# Recognition of a loop-rich surface on an NlpC/P60 domain

The surface covered by the binder in this study consisted mostly of loops on an NlpC/P60 domain-containing protein. It offered an aromatic patch built around a tryptophan, a basic stretch in which arginine and lysine flanked alanine and glycine, and a polar loop bearing asparagine and serine. The binder, an 84-residue miniprotein, met this surface with two helices and the loop between them. All structures and binding effects described here were computed, and none was measured.

Target sequence: MLLTLTGANFASATDLRKPYNWAIQSAKKDASPLHVKRVIKRAHTLLGIPYLWGGMSLEKGFDCSGMLVYLFKHEANIHIPRTTAAMLGADLKKVARHALQPGDAVFFITNSGSRSNHVGLYIGDNRFIHAPRAGKTIRIDSLDNAYWKKNYTTARRF

Starting binder sequence: MSEEERRRERRRLFERLMRRLIPEMVAVFVGKGRDIDNDEEYNRIWDAMHDLNDVVDDMDIEEMQERYNEIYELFLEAKRRKQQ

Computed backbone of the complex, before any changes:
Amino acid sequence: MLLTLTGANFASATDLRKPYNWAIQSAKKDASPLHVKRVIKRAHTLLGIPYLWGGMSLEKGFDCSGMLVYLFKHEANIHIPRTTAAMLGADLKKVARHALQPGDAVFFITNSGSRSNHVGLYIGDNRFIHAPRAGKTIRIDSLDNAYWKKNYTTARRF
Amino acid sequence: MSEEERRRERRRLFERLMRRLIPEMVAVFVGKGRDIDNDEEYNRIWDAMHDLNDVVDDMDIEEMQERYNEIYELFLEAKRRKQQ
């Protein structure tokens, strides 16, 4: 019998519905602390919210660091610094690229300078949630993508 | 006025200027469904905004405004090319 379904290009056959219930499946297999699971679950509810320079609220939108500040404050009662520079200057655990766990902050250089100016929330499987820039919405991107791989700098654990 | 208060005022002005510039950029660059992820002109302007953001707390208000005006000129140049 011929199966002409090109389901393999969607993902493995076991993952056909993964795009629609991905957050639930990832959380179930995740051994992360409970507060991290709450942060990641909340982060998925923010998908599609517009980027707003200086933003850190549901009503108006978020910038990259404002999204993380909101998430950790509301879901973990952890107060993290407002800016990427302040997060990098804080006494936080550095995390090696191969040791990333869900809930880690991943940092990038997206400008011509030499300092990290962008941050996202690692959610496992080489993926992160972030507010990318004006004109875009909060979305999931991959650390395996050429742009994000090239510009990746470091990670921190709260 | 203390140095801390002056820093807050510079930060407030900078944020106000960004909130005026950014909607113009979105209208020009994202209008009609354009994709900005790989737009080199958008990236240059966005990078310059972030570079200024990184140092605004350490400059006087005249210097900050001059740097902002340079960014705005960069945007106007790009806008002209997008509207050809």

Each variant was made from the incumbent, the best design up to that point. Changes always refer to binder residues.

## The basic stretch and the aromatic patch

Asp37Glu lengthened an acidic residue in the binder's connecting loop, which formed salt bridges with target Lys136 and Arg139 and a backbone hydrogen bond to target Arg133. The change was predicted to weaken binding greatly, and the variant could not be placed on the target with confidence. Since the charge was unchanged, the site probably depended on exactly where the carboxylate sat.

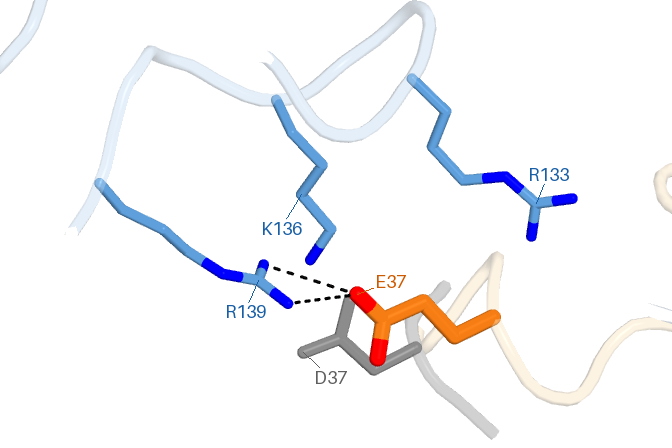
Asp37Glu is shown with the old side chain in gray, the new one in orange, and target Arg133, Lys136 and Arg139 in blue. Only one of the repeated predictions is pictured each time, with dashes for its possible hydrogen bonds; the discussion ignores those that don't recur across predictions.

Ile22Phe put an aromatic ring on the first helix, where isoleucine had rested against target Trp53. This variant came out behind in the prediction. It yielded no reliable bound structure, so crowding by the larger ring was only a possible explanation.

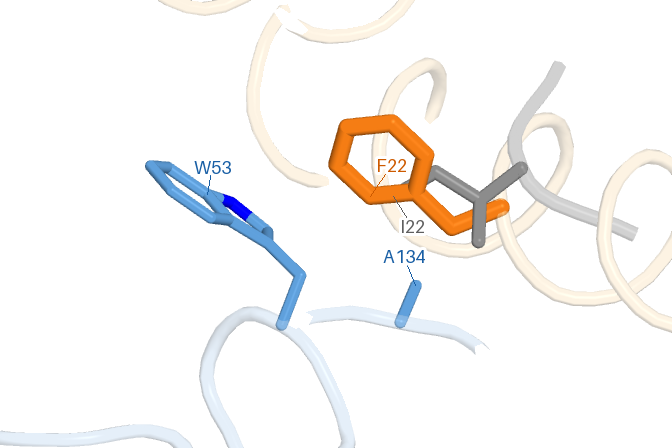
Ile22Phe is shown beside target Trp53 and Ala134.

In the second helix, Asn43Leu replaced an amide that hydrogen-bonded to target Arg133. The change was expected to enhance affinity, and the variant became the incumbent. Leucine lay against the arginine, while binder Ile36 and Asp37 exchanged their backbone hydrogen bonds to it for a packing contact and a salt bridge, respectively. Binder His50 also reached target Asn117. Arginine has a hydrocarbon stem and a charged tip, and the new arrangement may have suited both.

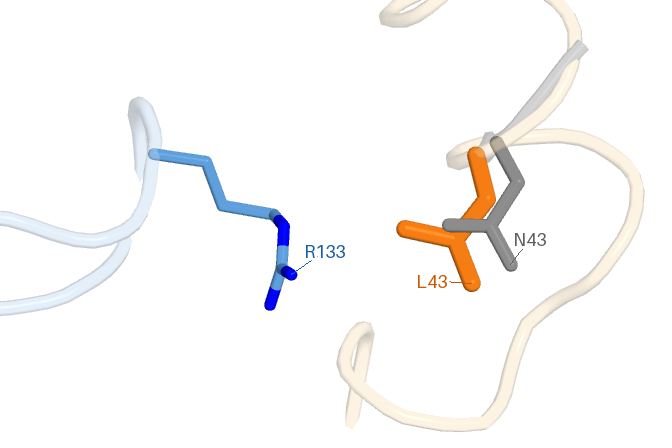
Asn43Leu is shown next to target Arg133.

## The first helix and its surroundings

Arg16Glu reversed the charge at a first-helix position with no lasting target contact. It was predicted to be neutral and was not kept. The glutamate likewise found no partner, and a new hydrogen bond between binder Asp54 and target Asn111 brought no evident advantage.

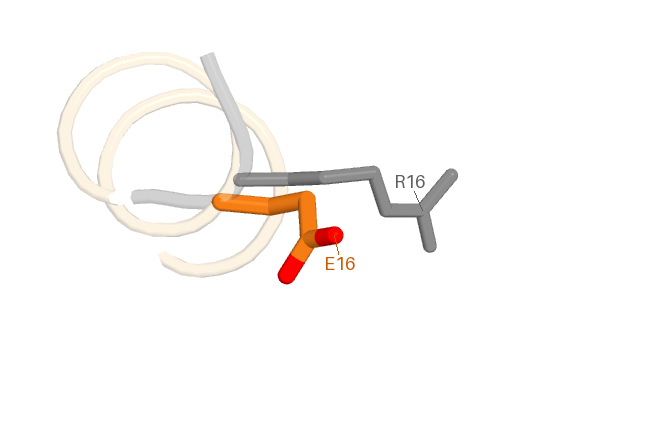
Arg16Glu is shown with no target residue near enough to draw.

Glu15Thr/Asn38Glu/Asp58Gly altered a first-helix glutamate that hydrogen-bonded to target Trp53, along with two loop residues that lacked stable target contacts. Together the changes were predicted to strengthen binding, and all three were carried forward. Thr15 only grazed target Trp53 and Gly54, and the two loop positions remained unengaged. Binder Arg19 now met target Leu52, and binder Ile22 reached target Ala134. Contacts were also lost, by binder Val26, His50 and Asp51 with target Ala134, Asn117 and Gly113, respectively. The helix may have settled more favorably, but no single change could be credited.

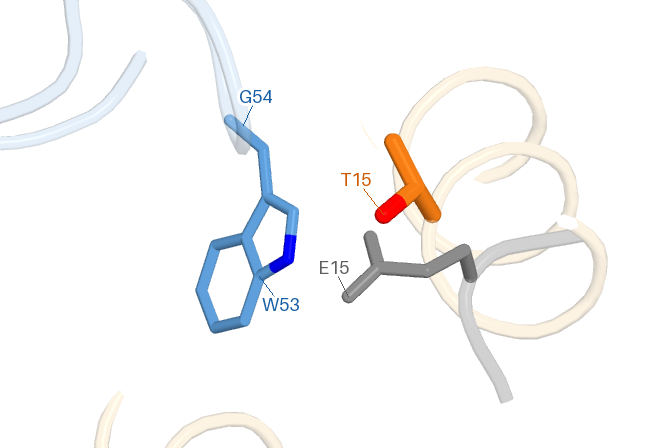
Glu15Thr is shown near target Trp53 and Gly54.

## The center of the interface

Phe14Trp/Val26Glu/Tyr42Arg involved both helices. Phe14 had leaned on target Trp53, Val26 had brushed target Gly135, and Tyr42 had lain against target Arg133 while hydrogen-bonding to the backbone of target Ala134. The combination was predicted to be strongly deleterious, and no dependable complex emerged. New charges in a closely packed region, including an arginine beside the target's own, were plausible causes, as was the bulkier ring at position 14.

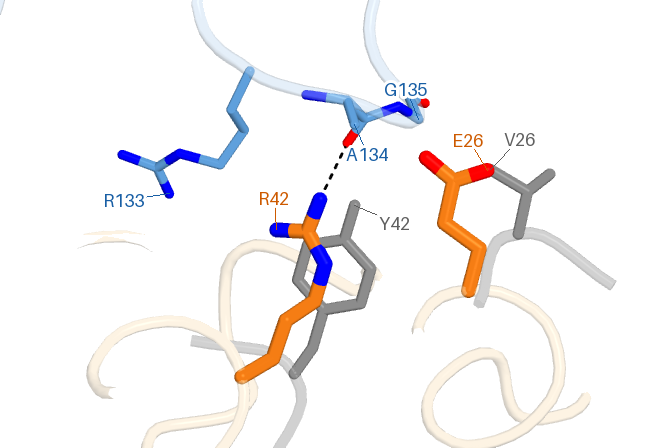
Tyr42Arg and Val26Glu are shown with target Arg133, Ala134 and Gly135.

Leu43Ala/Trp46Ser/Asp54His lay wholly in the second helix. Leu43 had contacted target Arg133, Trp46 had spanned target Tyr51, Trp53, Arg133 and Ala134, and Asp54 had skimmed target Asn111 and Arg115. The variant came out far behind in the prediction, with its position on the target left uncertain. Removing the indole that linked the aromatic patch to the basic stretch seemed a likely cause, although the three effects could not be separated.

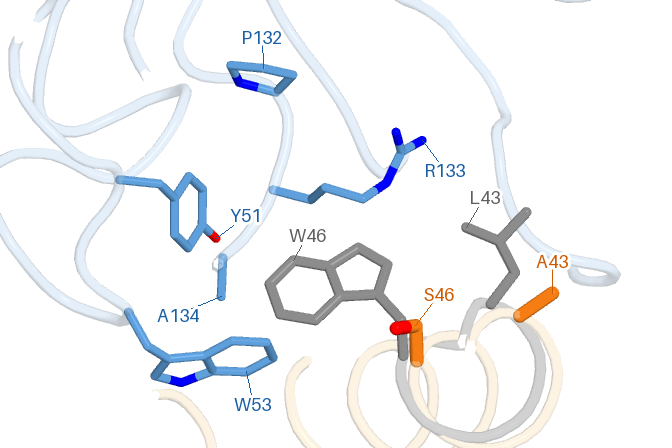
Trp46Ser and Leu43Ala, laid onto the earlier design's pose, are shown with target Tyr51, Trp53, Pro132, Arg133 and Ala134.

Val26Leu extended the first-helix side chain that made only glancing contact with target Gly135. The change was predicted to be helpful and passed into the incumbent. Leucine rested on both Ala134 and Gly135 of the target. Such small residues leave their backbone accessible, and the longer nonpolar side chain probably covered surface that valine could scarcely reach.

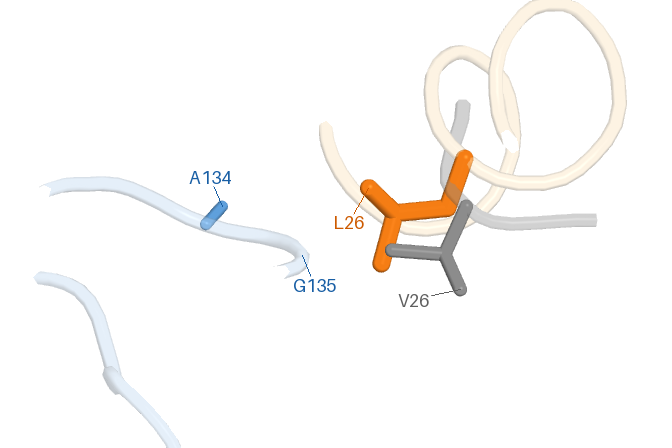
Val26Leu is shown beside target Ala134 and Gly135.

## The polar loop

Asp47Ser removed a second-helix carboxylate that sat against target Asn111. It was expected to reduce affinity. Serine kept that contact, but binder Asp51, one helical turn away, lost its hydrogen bonds to target Asn111 and Ser112. The aspartate at position 47 may therefore have helped to align its neighbor with the polar loop.

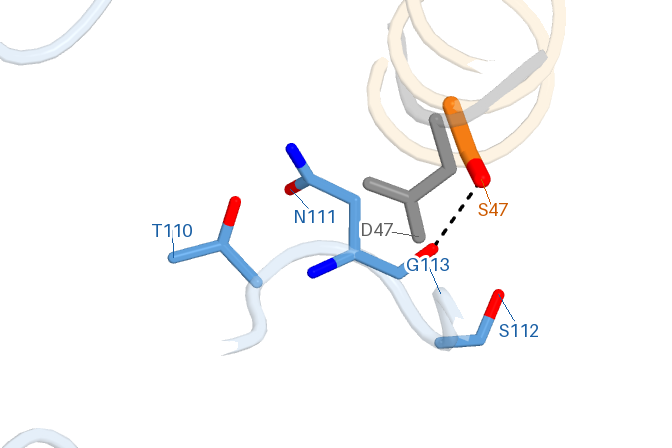
Asp47Ser is shown with target Thr110, Asn111, Ser112 and Gly113.

Asp51Tyr replaced that neighbor, the hydrogen-bonding partner of target Asn111 and Ser112. Binding was predicted to weaken sharply. Tyrosine made only a faint contact with target Arg115, and binder Leu26 parted from target Ala134. The large ring apparently could not substitute for a compact hydrogen-bond acceptor.

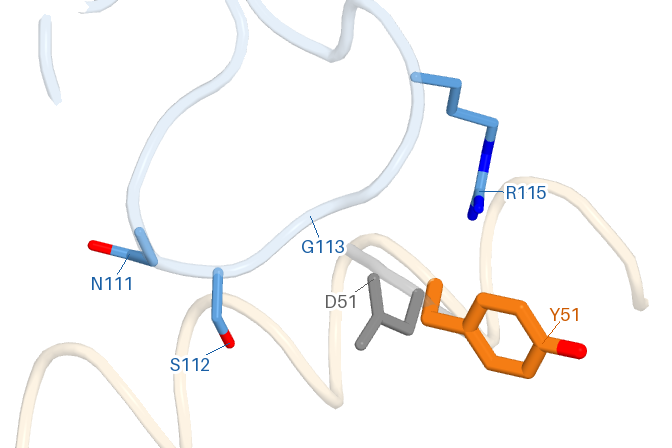
Asp51Tyr is shown with target Asn111, Ser112, Gly113 and Arg115.

Asp47Thr introduced a branched, hydroxyl-bearing side chain where aspartate touched target Asn111. This change was predicted to be very harmful. As with serine, the local contact survived while binder Asp51 lost its hydrogen bonds to the polar loop. Binder Leu26 also left target Ala134, although binder Arg19 gained a hydrogen bond to the backbone of target Gly54. Both replacements pointed to a need for the carboxylate, and threonine's branching, often awkward in a helix, may have added to the cost.

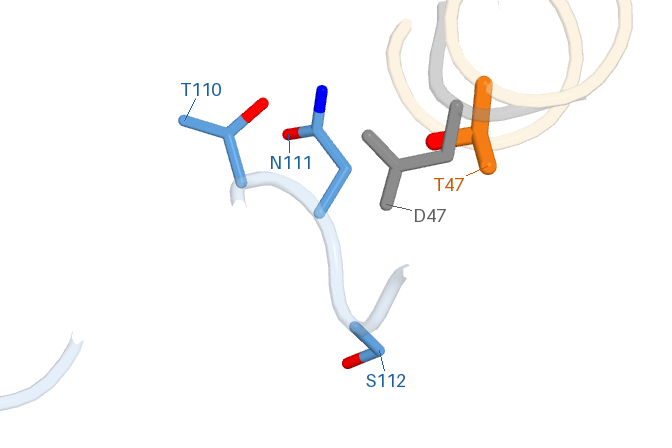
Asp47Thr is shown beside target Thr110, Asn111 and Ser112.

Asp51Thr placed a small neutral residue at the position bonded to target Asn111 and Ser112. In the prediction, it came out behind the incumbent. Threonine retained the bond to target Asn111, and binder Asp47 took over hydrogen bonding to target Ser112. Again binder Arg19 gained the backbone of target Gly54, and binder Leu26 lost target Ala134. Partial survival of the polar network could explain why threonine cost less than tyrosine.

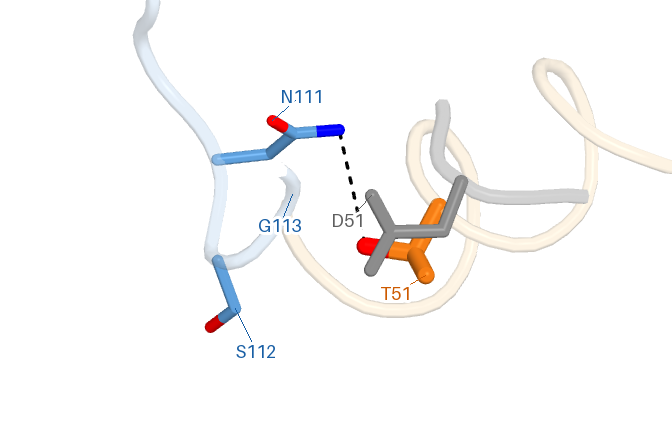
Asp51Thr is shown near target Asn111, Ser112 and Gly113.

## The connecting loop and the tryptophan cradle

Asp37Pro put a rigid, uncharged residue in place of the loop aspartate, which by then formed salt bridges with target Arg133, Lys136 and Arg139. The change was expected to reduce affinity severely. Proline scarcely reached target Arg133, and the salt bridge from binder Asp35 to target Lys136 also disappeared. Binder Asp51 lost its hydrogen bonds to the polar loop, while binder Asp47 gained bonds to target Thr110 and Asn111. Taken with the glutamate variant, this suggested that position 37 needed both negative charge and aspartate's geometry.

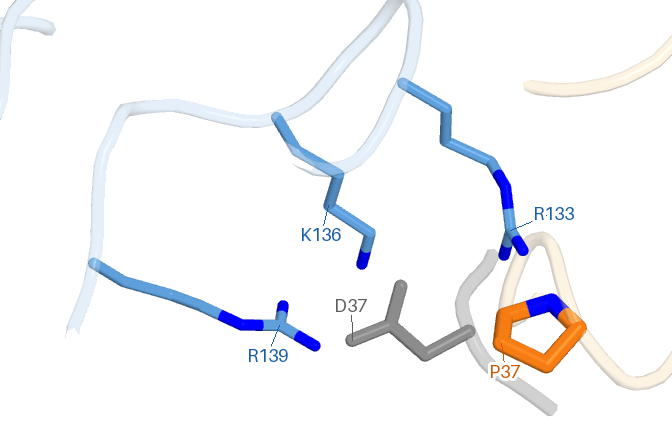
Asp37Pro is shown with target Arg133, Lys136 and Arg139.

Trp46Phe shrank the second-helix ring lodged among target Tyr51, Trp53, Arg133 and Ala134. It was predicted to be deleterious. Phenylalanine touched the same residues, so its partners alone did not explain the result. Elsewhere, binder Asp47 and His50 gained hydrogen bonds to target Thr110 and Asn117, while binder Leu26 lost target Ala134 and binder Asp51 lost its bond to target Ser112. The smaller ring perhaps filled the space less completely and let the interface shift.

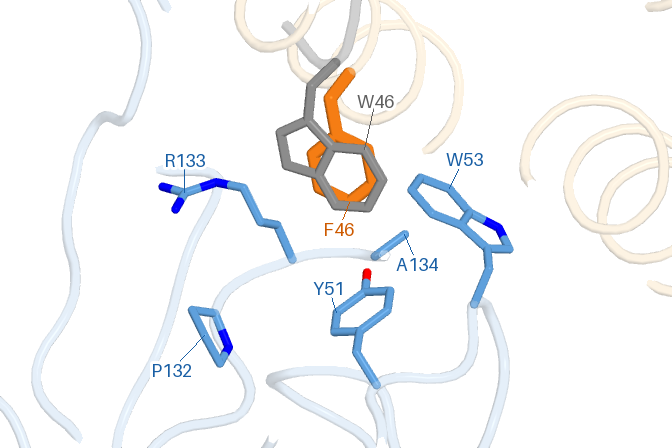
Trp46Phe is shown among target Tyr51, Trp53, Pro132, Arg133 and Ala134.

Phe14Arg/Met18Ile/Asp35Tyr changed two first-helix residues that cradled target Trp53 and a loop residue that paired with target Lys136. The variant was predicted to weaken binding greatly and gave no trustworthy bound arrangement. Disruption of the nonpolar cradle, loss of the salt bridge, or both could have been responsible.

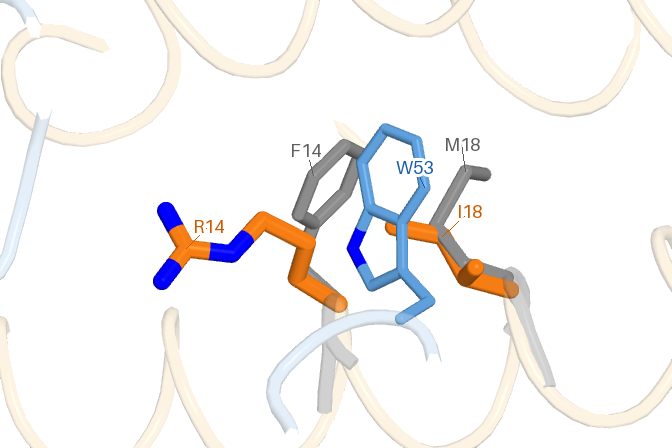
Met18Ile and Phe14Arg, laid onto the earlier design's pose, are shown with target Trp53.

## The interface as a whole

The best design carried Glu15Thr/Val26Leu/Asn38Glu/Asn43Leu/Asp58Gly. It came out far ahead of the starting binder in the prediction, and its interface was modelled with confidence.

Final binder sequence: MSEEERRRERRRLFTRLMRRLIPEMLAVFVGKGRDIDEDEEYLRIWDAMHDLNDVVDGMDIEEMQERYNEIYELFLEAKRRKQQ

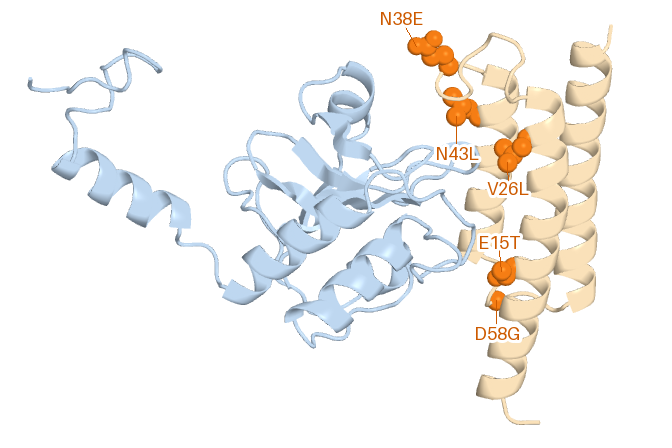
The final complex is shown with the target in pale blue, the binder in pale orange, and the side chains that differ from the start as orange spheres.

At the aromatic patch, the predictions favored a largely nonpolar enclosure for target Trp53, supplied by binder Phe14, Met18, Ile22, Trp46, Met49, His50 and Asn53, with binder Arg19 bonding to its backbone. Tryptophan was preferred at position 46, which also reached the basic stretch. Phenylalanine was a poorer choice both there and at position 22.

At the basic stretch, they favored acidic groups beside nonpolar packing. Binder Asp37 engaged the cluster of positive charges, supported by Asp35, while Ile36, Tyr42 and Leu43 lay against target Arg133 and binder Leu26 covered target Ala134 and Gly135. At the polar loop, they favored aspartate at both binder positions 47 and 51.

The changes to avoid, according to these predictions, were lengthening or removing the carboxylate at position 37, putting neutral residues at 47 or 51, and combining substitutions that stripped bulk from the central packing or introduced charge into it. The single changes predicted to help both placed leucine where it could lie against target surface already close at hand.